# A Nanobody on the Helical Face of an ASCH Domain

The target is an ASCH domain-containing protein from Cyanophyceae, and the binder is a nanobody, a single antibody domain that usually grips its partner with three loops, CDR1, CDR2 and CDR3. Numbering is sequential along each chain as shown.

Target sequence: MVASNFKKQFAPLIESGQKQQTIRAPRKNRHAIAGETIQIYTGMRTKACTKLIAPDPLCVASLKIKIDGSEVSIEGVFLNELERQRLAIADGFDSYDKLASFFEPRMPFEGVLIAWGEWGPYWTAF

Starting binder sequence: QVQLQESGGGLVQAGGSLRLSCAASGSTISDIIVGWYRQAPGKQRELVAVIYKDSGVYADSVKGRFTISRDNAKNTVYLQMDSLRPEDTAVYYCNAFEFGPKPKDYWGQGTQVTVSS

Here is the predicted structure of the unmutated complex.
């Protein structure tokens, strides 16, 4: 069972089910893997801490992701322009340019795409 | 379920213009990715342009010549194609990608664009 904190700007998208993924850097405590539940919060470590999804959803994917400028790969497969745009919007950004700007200070970025709910092969972009 | 109907294709001379329309029904397009792909004979289907909210993304081959836009009141997406070239000849398909609890792609049946030299 793994808890994940989200910025308040993503809370409505997570609550509606439009956002069912997150991109995280590697950490000492591992990220969720498929079959585990994910506890999803906003405002962790504050009095405003709020759980965004109940019951806790199942993680359905935990995939290696690399982001460097206009290049994105998931498990070693490079995304085309449409797939990058879909990735960004699924992650809660208005465009890939916005996602890329968010990650720019940490490029080249290597991390994990973590997904829950009905995310997965149903998304033809991957 | 989303249903998509393309229109506006036809025959045009090189250097000419066409506007394609993609009318959607069964869902509101304001919150989904809508776009255009094309497929020439013997080639794979390729991205032309997509729009989400007010942000458009274009294939390099059409940047500066094509403009994607939407009219939310008419639930319709447009592709304005200017400075058309013979290599733009293809069947153009509208695509809608619906996010949410059950993500899904929807495709139109396509509209033919033929650019004569």
């Amino acid at each position: 069972m793994v808890a994940s904190n989200f910025k308040k700007q993503f809370a409505p998208l997570i609550e509606s089910g439009q956002k069912q993924q997150t991109i995280r850097a590697p950490r000492k405590n591992r990220h969720a893997i498929a079959g585990e539940t994910i506890q999803i919060y906003t405002g962790m470590r504050t009095k405003a801490c709020t759980k965004l999804i109940a019951p806790d959803p199942l993680c359905v994917a935990s995939l290696k992701i690399k982001i460097d400028g206009s290049e994105v790969s998931i498990e070693g497969v490079f995304l085309n322009e449409l797939e990058r745009q879909r990735l960004a919007i699924a992650d809660g950004f208005d465009s890939y340019d916005k996602l890329a700007s968010f990650f720019e200070p940490r490029m080249p970025f290597e991390g994990v795409l973590i997904a829950w709910g009905e995310w997965g092969p149903y998304w033809t972009a991957f | 379920q989303v249903q998509l109907q393309e229109s506006g294709g036809g025959l045009v001379q090189a250097g000419g213009s066409l506007r394609l329309s993609c009318a959607a029904s069964g869902s509101t397009i304001s919150d989904i990715i809508v776009g255009w792909y094309r497929q020439a004979p013997g080639k794979q289907r390729e991205l032309v342009a997509v729009i989400y909210k007010d942000s458009g993304v274009y294939a390099d081959s059409v940047k500066g010549r094509f403009t994607i836009s939407r009219d939310n009141a008419k639930n319709t997406v447009y592709l304005q194609m200017d400075s058309l070239r013979p290599e733009d000849t293809a069947v153009y398909y509208c695509n809608a990608f619906e996010f949410g609890p059950k993500p899904k792609d929807y495709w139109g049946q396509g509209t033919q664009v033929t650019v004569s030299s």

## The site and the starting point

The site combines two helical stretches of the target, Ile14 to Ser16 and Glu81 to Ala90, with nearby loops that include Gln18, Gln20, Ile53, Asp94 and Phe126, and a strand residue, Trp116. Its surface is mixed. Leu82, Ile89 and Phe126 offer nonpolar patches, Glu81 and Asp94 carry negative charge, and Gln18 and Gln85 can hydrogen-bond.

Everything here is computed, structures and outcomes alike; no binder was made or tested, so every effect on binding is a prediction. The modelling gives no placement of the starting design that can be trusted. Each candidate below carries one edit to the running best, which at first is the starting design.

## CDR3 and CDR2 across Gln18 and Ile89

The first candidate has leucine in place of Phe99, in the binder's CDR3. It ranks far higher than the starting design and becomes the running best. Leu99 now rests against the target's Gln18 and Ile89, in a pose that can be trusted. With no reliable earlier pose, the old contacts cannot be compared, but leucine may fit better because it is smaller than phenylalanine while still nonpolar.

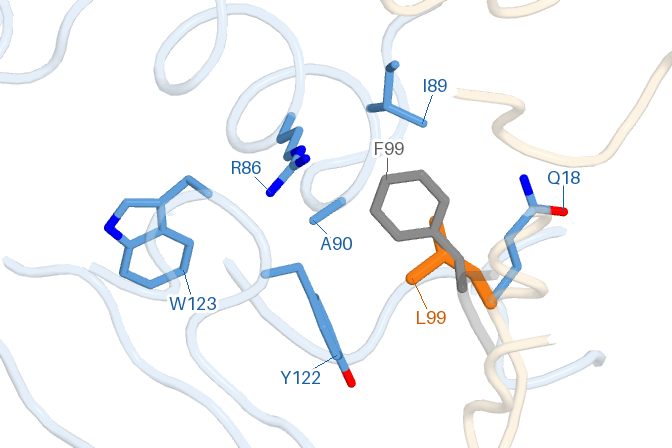
Leucine in place of Phe99, with target residues Gln18, Arg86, Ile89, Ala90, Tyr122 and Trp123; the old side chain is gray, the new one orange and the target blue. Only one of the repeated predictions is pictured each time, with dashes for its possible hydrogen bonds; the description keeps to bonds found in a majority of the models.

The next edit is in CDR2: proline in place of Tyr52. This candidate is far inferior by the score, and the running best keeps its tyrosine. There, Tyr52 hydrogen-bonds to the target's Gln18 and lies against Ile89 and Asp94. With proline, the model loses its reliable placement. Proline has neither the aromatic ring nor the hydroxyl of tyrosine, which probably explains much of the loss.

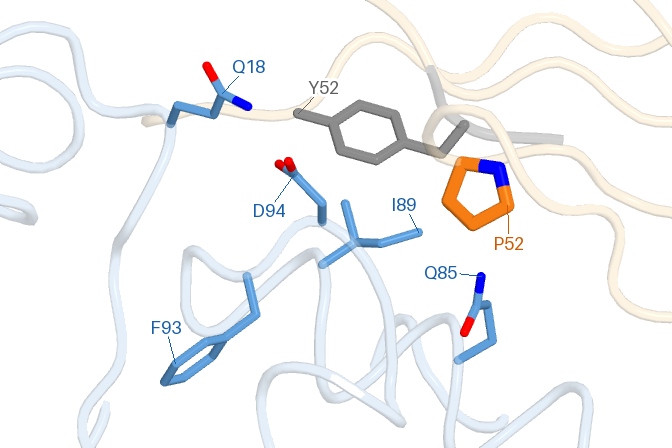
Proline in place of Tyr52, laid onto the earlier design's pose, with target residues Gln18, Gln85, Ile89, Phe93 and Asp94.

Back in CDR3, another candidate places asparagine in place of Leu99. It is predicted to weaken binding greatly, so leucine stays. The leucine's packing on the target's Gln18 and Ile89 gives way to a complex with no dependable pose. Asparagine is close to leucine in size but polar, so a likely cause is the loss of a nonpolar partner for Ile89.

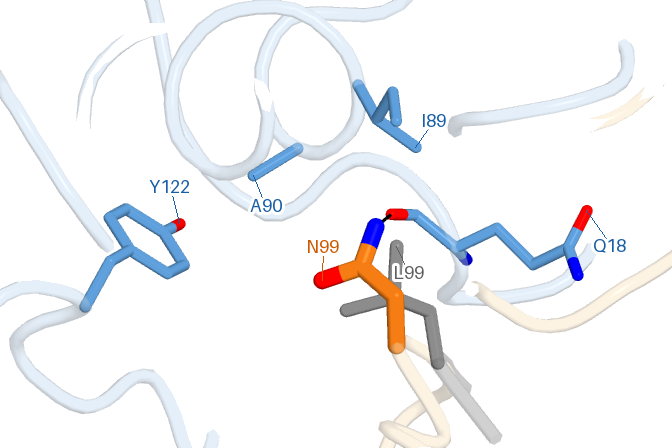
Asparagine in place of Leu99, with target residues Gln18, Ile89, Ala90 and Tyr122.

Arginine in place of Ser55, in CDR2, makes the following candidate. It ranks far lower and is not carried forward. In the running best, Ser55 is a small residue that hydrogen-bonds to the target's Gln85; once arginine replaces it, no binding pose is predicted with confidence. Arginine is much larger and positively charged, and its bulk may be more than this spot can take.

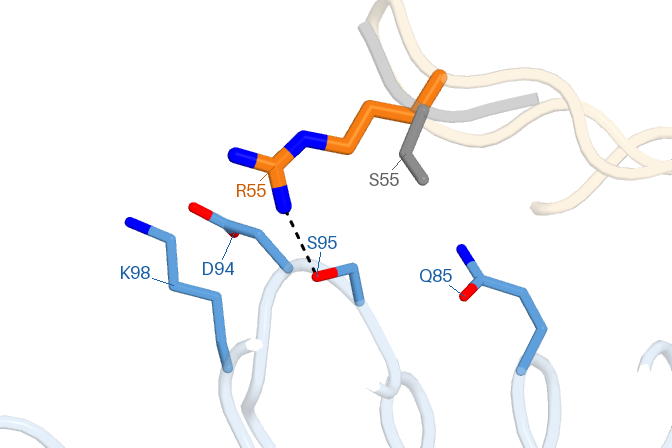
Arginine in place of Ser55, with target residues Gln85, Asp94, Ser95 and Lys98.

Position 99 is edited again, this time with proline in place of Leu99. By the score this candidate is far inferior to the running best, which keeps leucine. Contact with the target's Gln18 and Ile89 is again replaced by an uncertain placement. Since proline is itself nonpolar, polarity cannot be the reason here; its rigid ring, which restricts the shape of the loop, is a more plausible one.

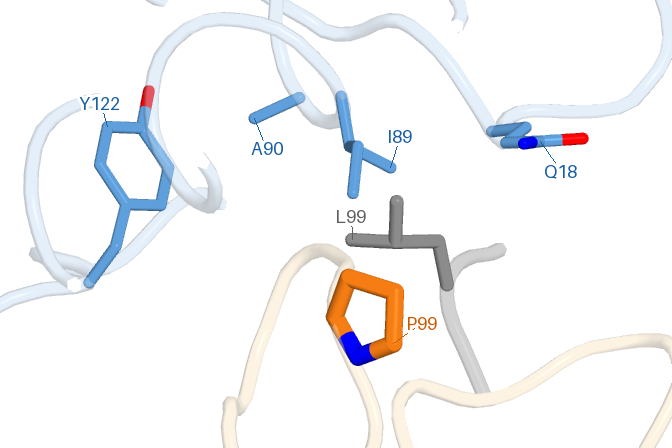
Proline in place of Leu99, with target residues Gln18, Ile89, Ala90 and Tyr122.

## The CDR2 edge beside Glu81 and Gln85

Further along CDR2, a candidate carries alanine in place of Val57. It ranks higher, a plain gain, and becomes the running best. Val57 touches the target's Glu81, Leu82 and Gln85; Ala57 keeps Glu81 and Gln85 but gives up Leu82. The gains lie elsewhere: the backbone of the binder's Tyr58 now hydrogen-bonds to Glu81, Lys63 packs against Glu81, and Ile33 meets Tyr122, although Pro103 leaves Tyr122. The smaller side chain may let its neighbors settle closer to the target.

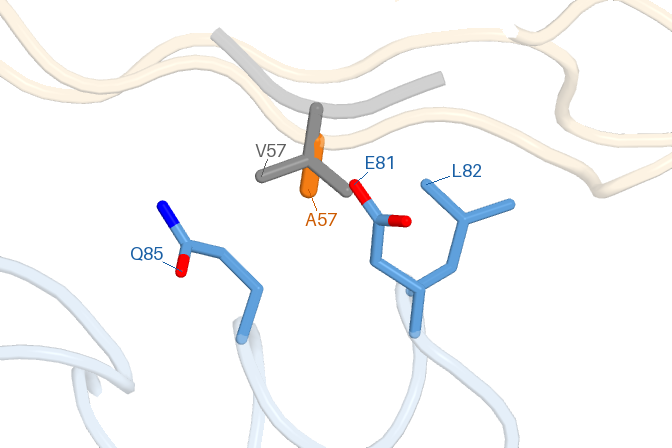
Alanine in place of Val57, with target residues Glu81, Leu82 and Gln85.

Next door, aspartate in place of Tyr58 gives a candidate that is predicted to bind far more weakly, and the edit is dropped. The backbone hydrogen bond from position 58 to the target's Glu81 disappears, and Asp58 only grazes Glu81 and Leu82. Ser55 loses its hydrogen bond to Gln85, Lys63 its packing on Glu81, and Ile33 its contact with Tyr122. New contacts from Tyr37 to Phe126, Tyr52 to Gln18 and Leu99 to Tyr122 do not make up for this. Placing a negative charge near Glu81 may contribute to the loss.

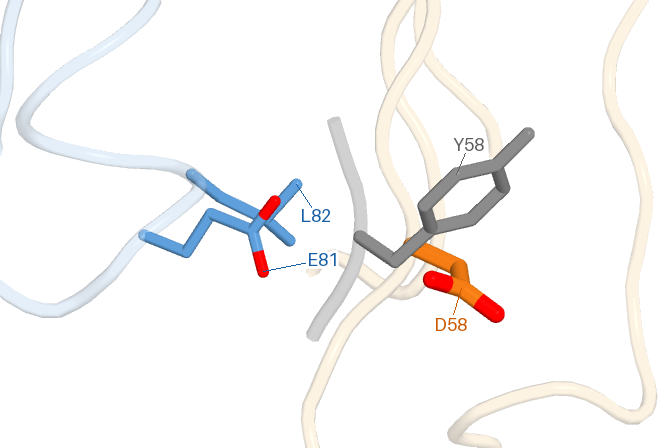
Aspartate in place of Tyr58, with target residues Glu81 and Leu82.

## CDR1 and CDR2 along the long helix

In CDR1, methionine in place of Ile33 makes a candidate that ranks level with the running best, which therefore stays unchanged. Ile33 packs on the target's Ile89 and Tyr122, while Met33 keeps Ile89 and exchanges Tyr122 for Arg86. Both side chains are nonpolar and similar in size, which fits the near-equal result.

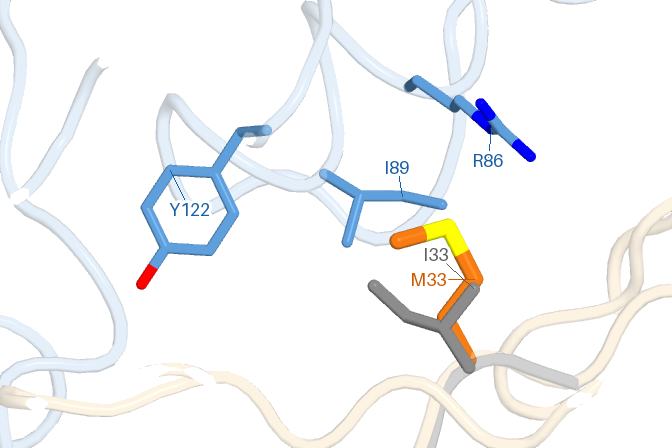
Methionine in place of Ile33, with target residues Arg86, Ile89 and Tyr122.

Another candidate has histidine in place of Ala57, and it turns out far inferior by the score. Alanine remains. His57 hydrogen-bonds to the target's Gln85 and packs on it, but contact with Glu81 is lost. Around it, Ser55 loses its own bond to Gln85, Val50 leaves Leu82 and Ile33 leaves Tyr122, with only a Leu99 contact to Ala90 gained. The larger ring probably disturbs its neighbors, at a cost its new bond does not repay.

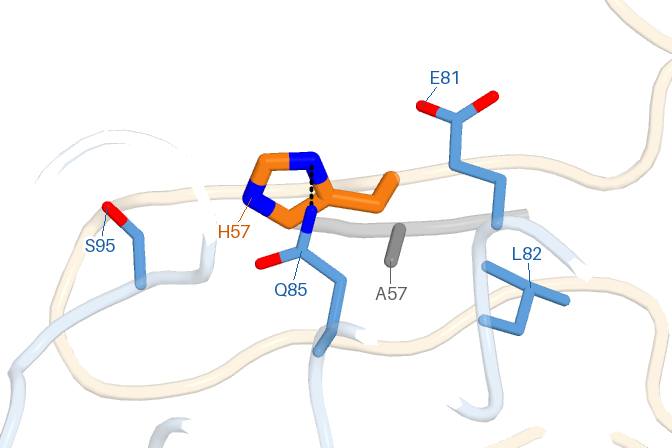
Histidine in place of Ala57, with target residues Glu81, Leu82, Gln85 and Ser95.

Proline in place of Tyr58 is the next edit. The candidate ranks far lower than the running best and is set aside. Tyr58 offers the target's Glu81 a hydrogen bond from its backbone, and with proline the model can no longer place the binder reliably. Proline restricts the backbone, so it may be poorly suited to a position where the backbone itself makes the contact.

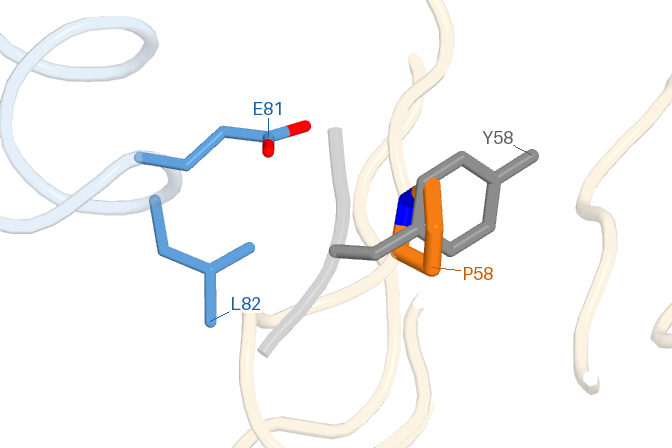
Proline in place of Tyr58, laid onto the earlier design's pose, with target residues Glu81 and Leu82.

The same position then receives arginine in place of Tyr58. Binding is again predicted to weaken greatly, and tyrosine is kept. Arg58 makes only slight contact with the target's Glu81 and Leu82, and the backbone bond to Glu81 is gone. Lys63 also leaves Glu81, and Ser55 exchanges its bond to Gln85 for packing on Ser95. Arginine's charge is opposite to that of Glu81, yet the candidate still fails to hold its rank, so charge alone does not explain what position 58 needs.

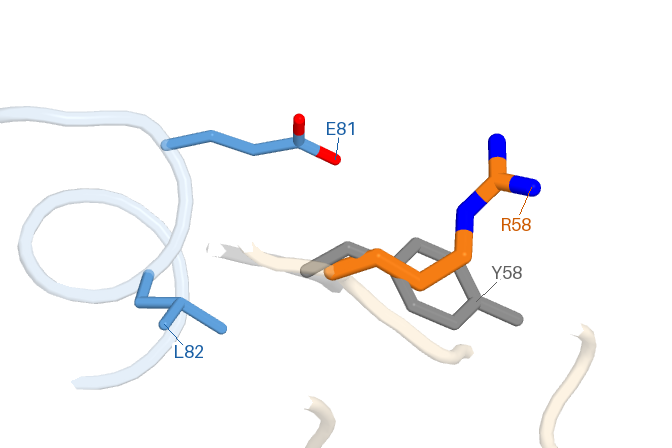
Arginine in place of Tyr58, with target residues Glu81 and Leu82.

At position 52, a candidate tries lysine in place of Tyr52. It falls far below the running best, and the edit is not kept. Tyr52 packs on the target's Ile89 and Asp94; with lysine, no trustworthy pose remains. Lysine's positive charge might be expected to suit Asp94, so the result suggests that the aromatic ring matters more here.

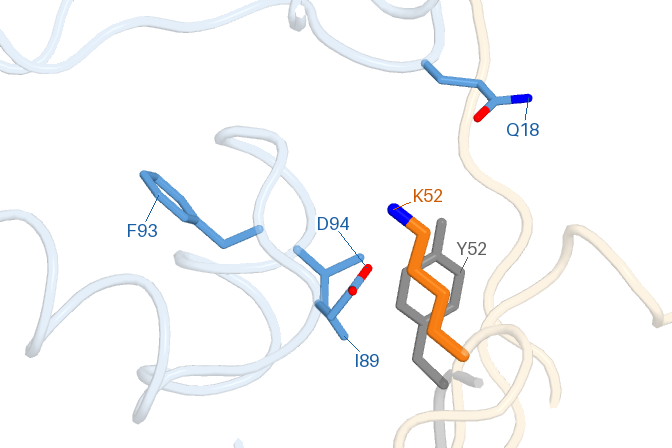
Lysine in place of Tyr52, with target residues Gln18, Ile89, Phe93 and Asp94.

Histidine in place of Ile33 returns to CDR1. This candidate is far inferior by the score, and isoleucine stays. The packing of Ile33 on the target's Ile89 and Tyr122 is replaced by a pose too uncertain to interpret. Histidine is more polar than isoleucine or methionine, which probably makes it a poorer partner for Ile89.

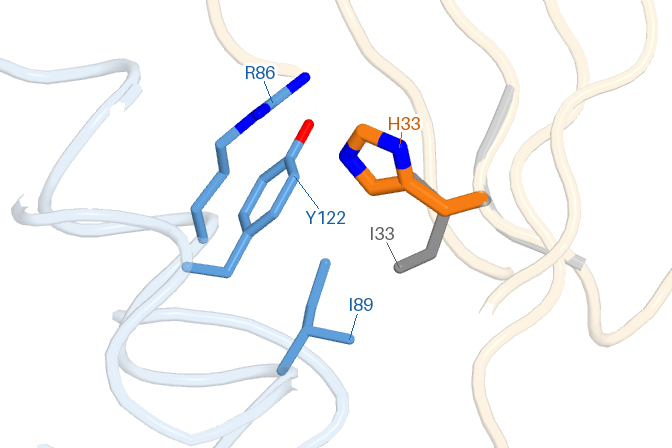
Histidine in place of Ile33, with target residues Arg86, Ile89 and Tyr122.

## CDR3 from Gly17 to Phe126

In CDR3, a candidate carries tryptophan in place of Pro101. It is superior to the running best by the score, a plain gain, and takes its place. Pro101 touches only the target's Gly17. The side chain of Trp101 hydrogen-bonds to the backbone of Glu15 and packs on Ser16, Gly17, Gln20, Ile53 and Trp116. A large aromatic side chain can cover far more surface than proline, which likely accounts for the gain.

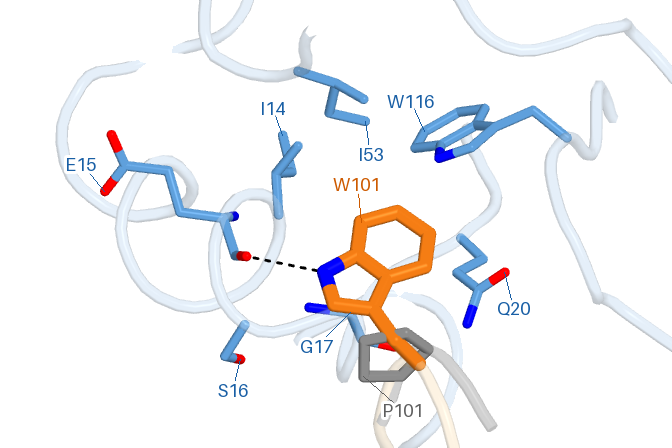
Tryptophan in place of Pro101, with target residues Ile14, Glu15, Ser16, Gly17, Gln20, Ile53 and Trp116.

With Trp101 in place, serine in place of Leu99 gives a candidate that ranks about the same, so leucine is retained. Leu99 packs on the target's Gln18 and Phe126, whereas Ser99 packs on Trp119, joined there by the binder's Ile33 and Phe97. These new contacts may offset the lost ones, though the contacts alone do not settle why serine is tolerated.

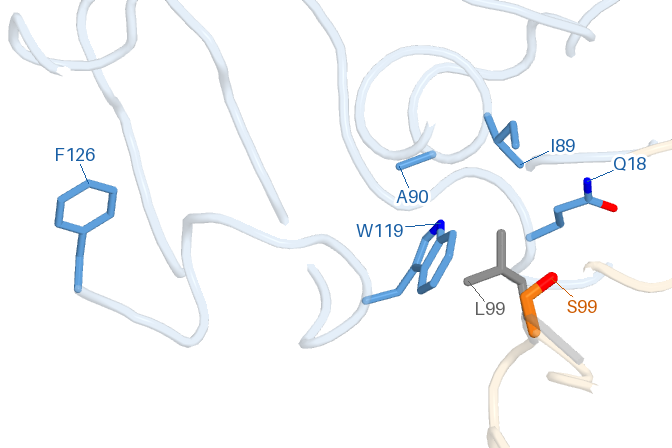
Serine in place of Leu99, with target residues Gln18, Ile89, Ala90, Trp119 and Phe126.

## The overall best design

The overall best design carries Leu99, Ala57 and Trp101, and it ranks far higher than the starting design, with a confidently predicted interface.

Final binder sequence: QVQLQESGGGLVQAGGSLRLSCAASGSTISDIIVGWYRQAPGKQRELVAVIYKDSGAYADSVKGRFTISRDNAKNTVYLQMDSLRPEDTAVYYCNAFELGWKPKDYWGQGTQVTVSS

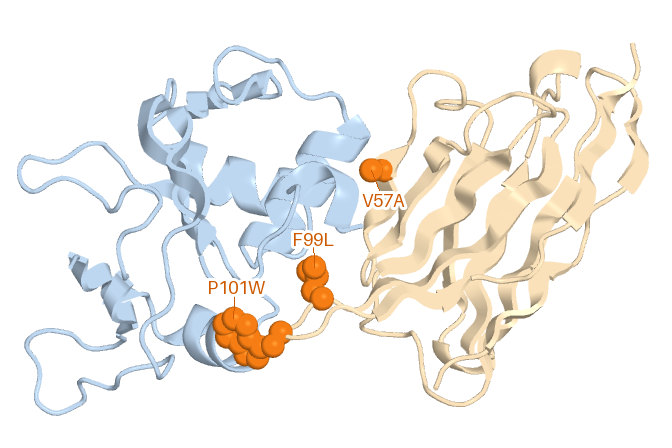
The whole final complex, with the target in pale blue, the binder in pale orange and the side chains that differ from the start as orange spheres.

## What this target wants from a binder

The predictions favor a nonpolar side chain at position 33, where isoleucine and methionine rank alike and histidine does not hold up. Position 52 favors tyrosine against Ile89 and Asp94; neither proline nor lysine replaces it. Position 55 favors a small serine that bonds to Gln85, and arginine there is best avoided.

At position 57, small is better: alanine outranks valine, and histidine costs a great deal. Position 58 favors tyrosine, whose backbone bonds to Glu81. Aspartate, arginine and proline all lose there, whatever their charge.

Position 99 favors leucine over phenylalanine, asparagine and proline. Serine matches leucine, but only tested alongside Trp101, so the lesson on polarity stays tentative. Position 101 favors a broad aromatic side chain, with tryptophan reaching from Glu15 to Trp116.

Lys53 and Lys63 form predicted salt bridges with Asp94 and Glu81, and Leu47 and Val50 pack on Leu82. None of these four was edited, so their importance is an expectation drawn from contacts alone.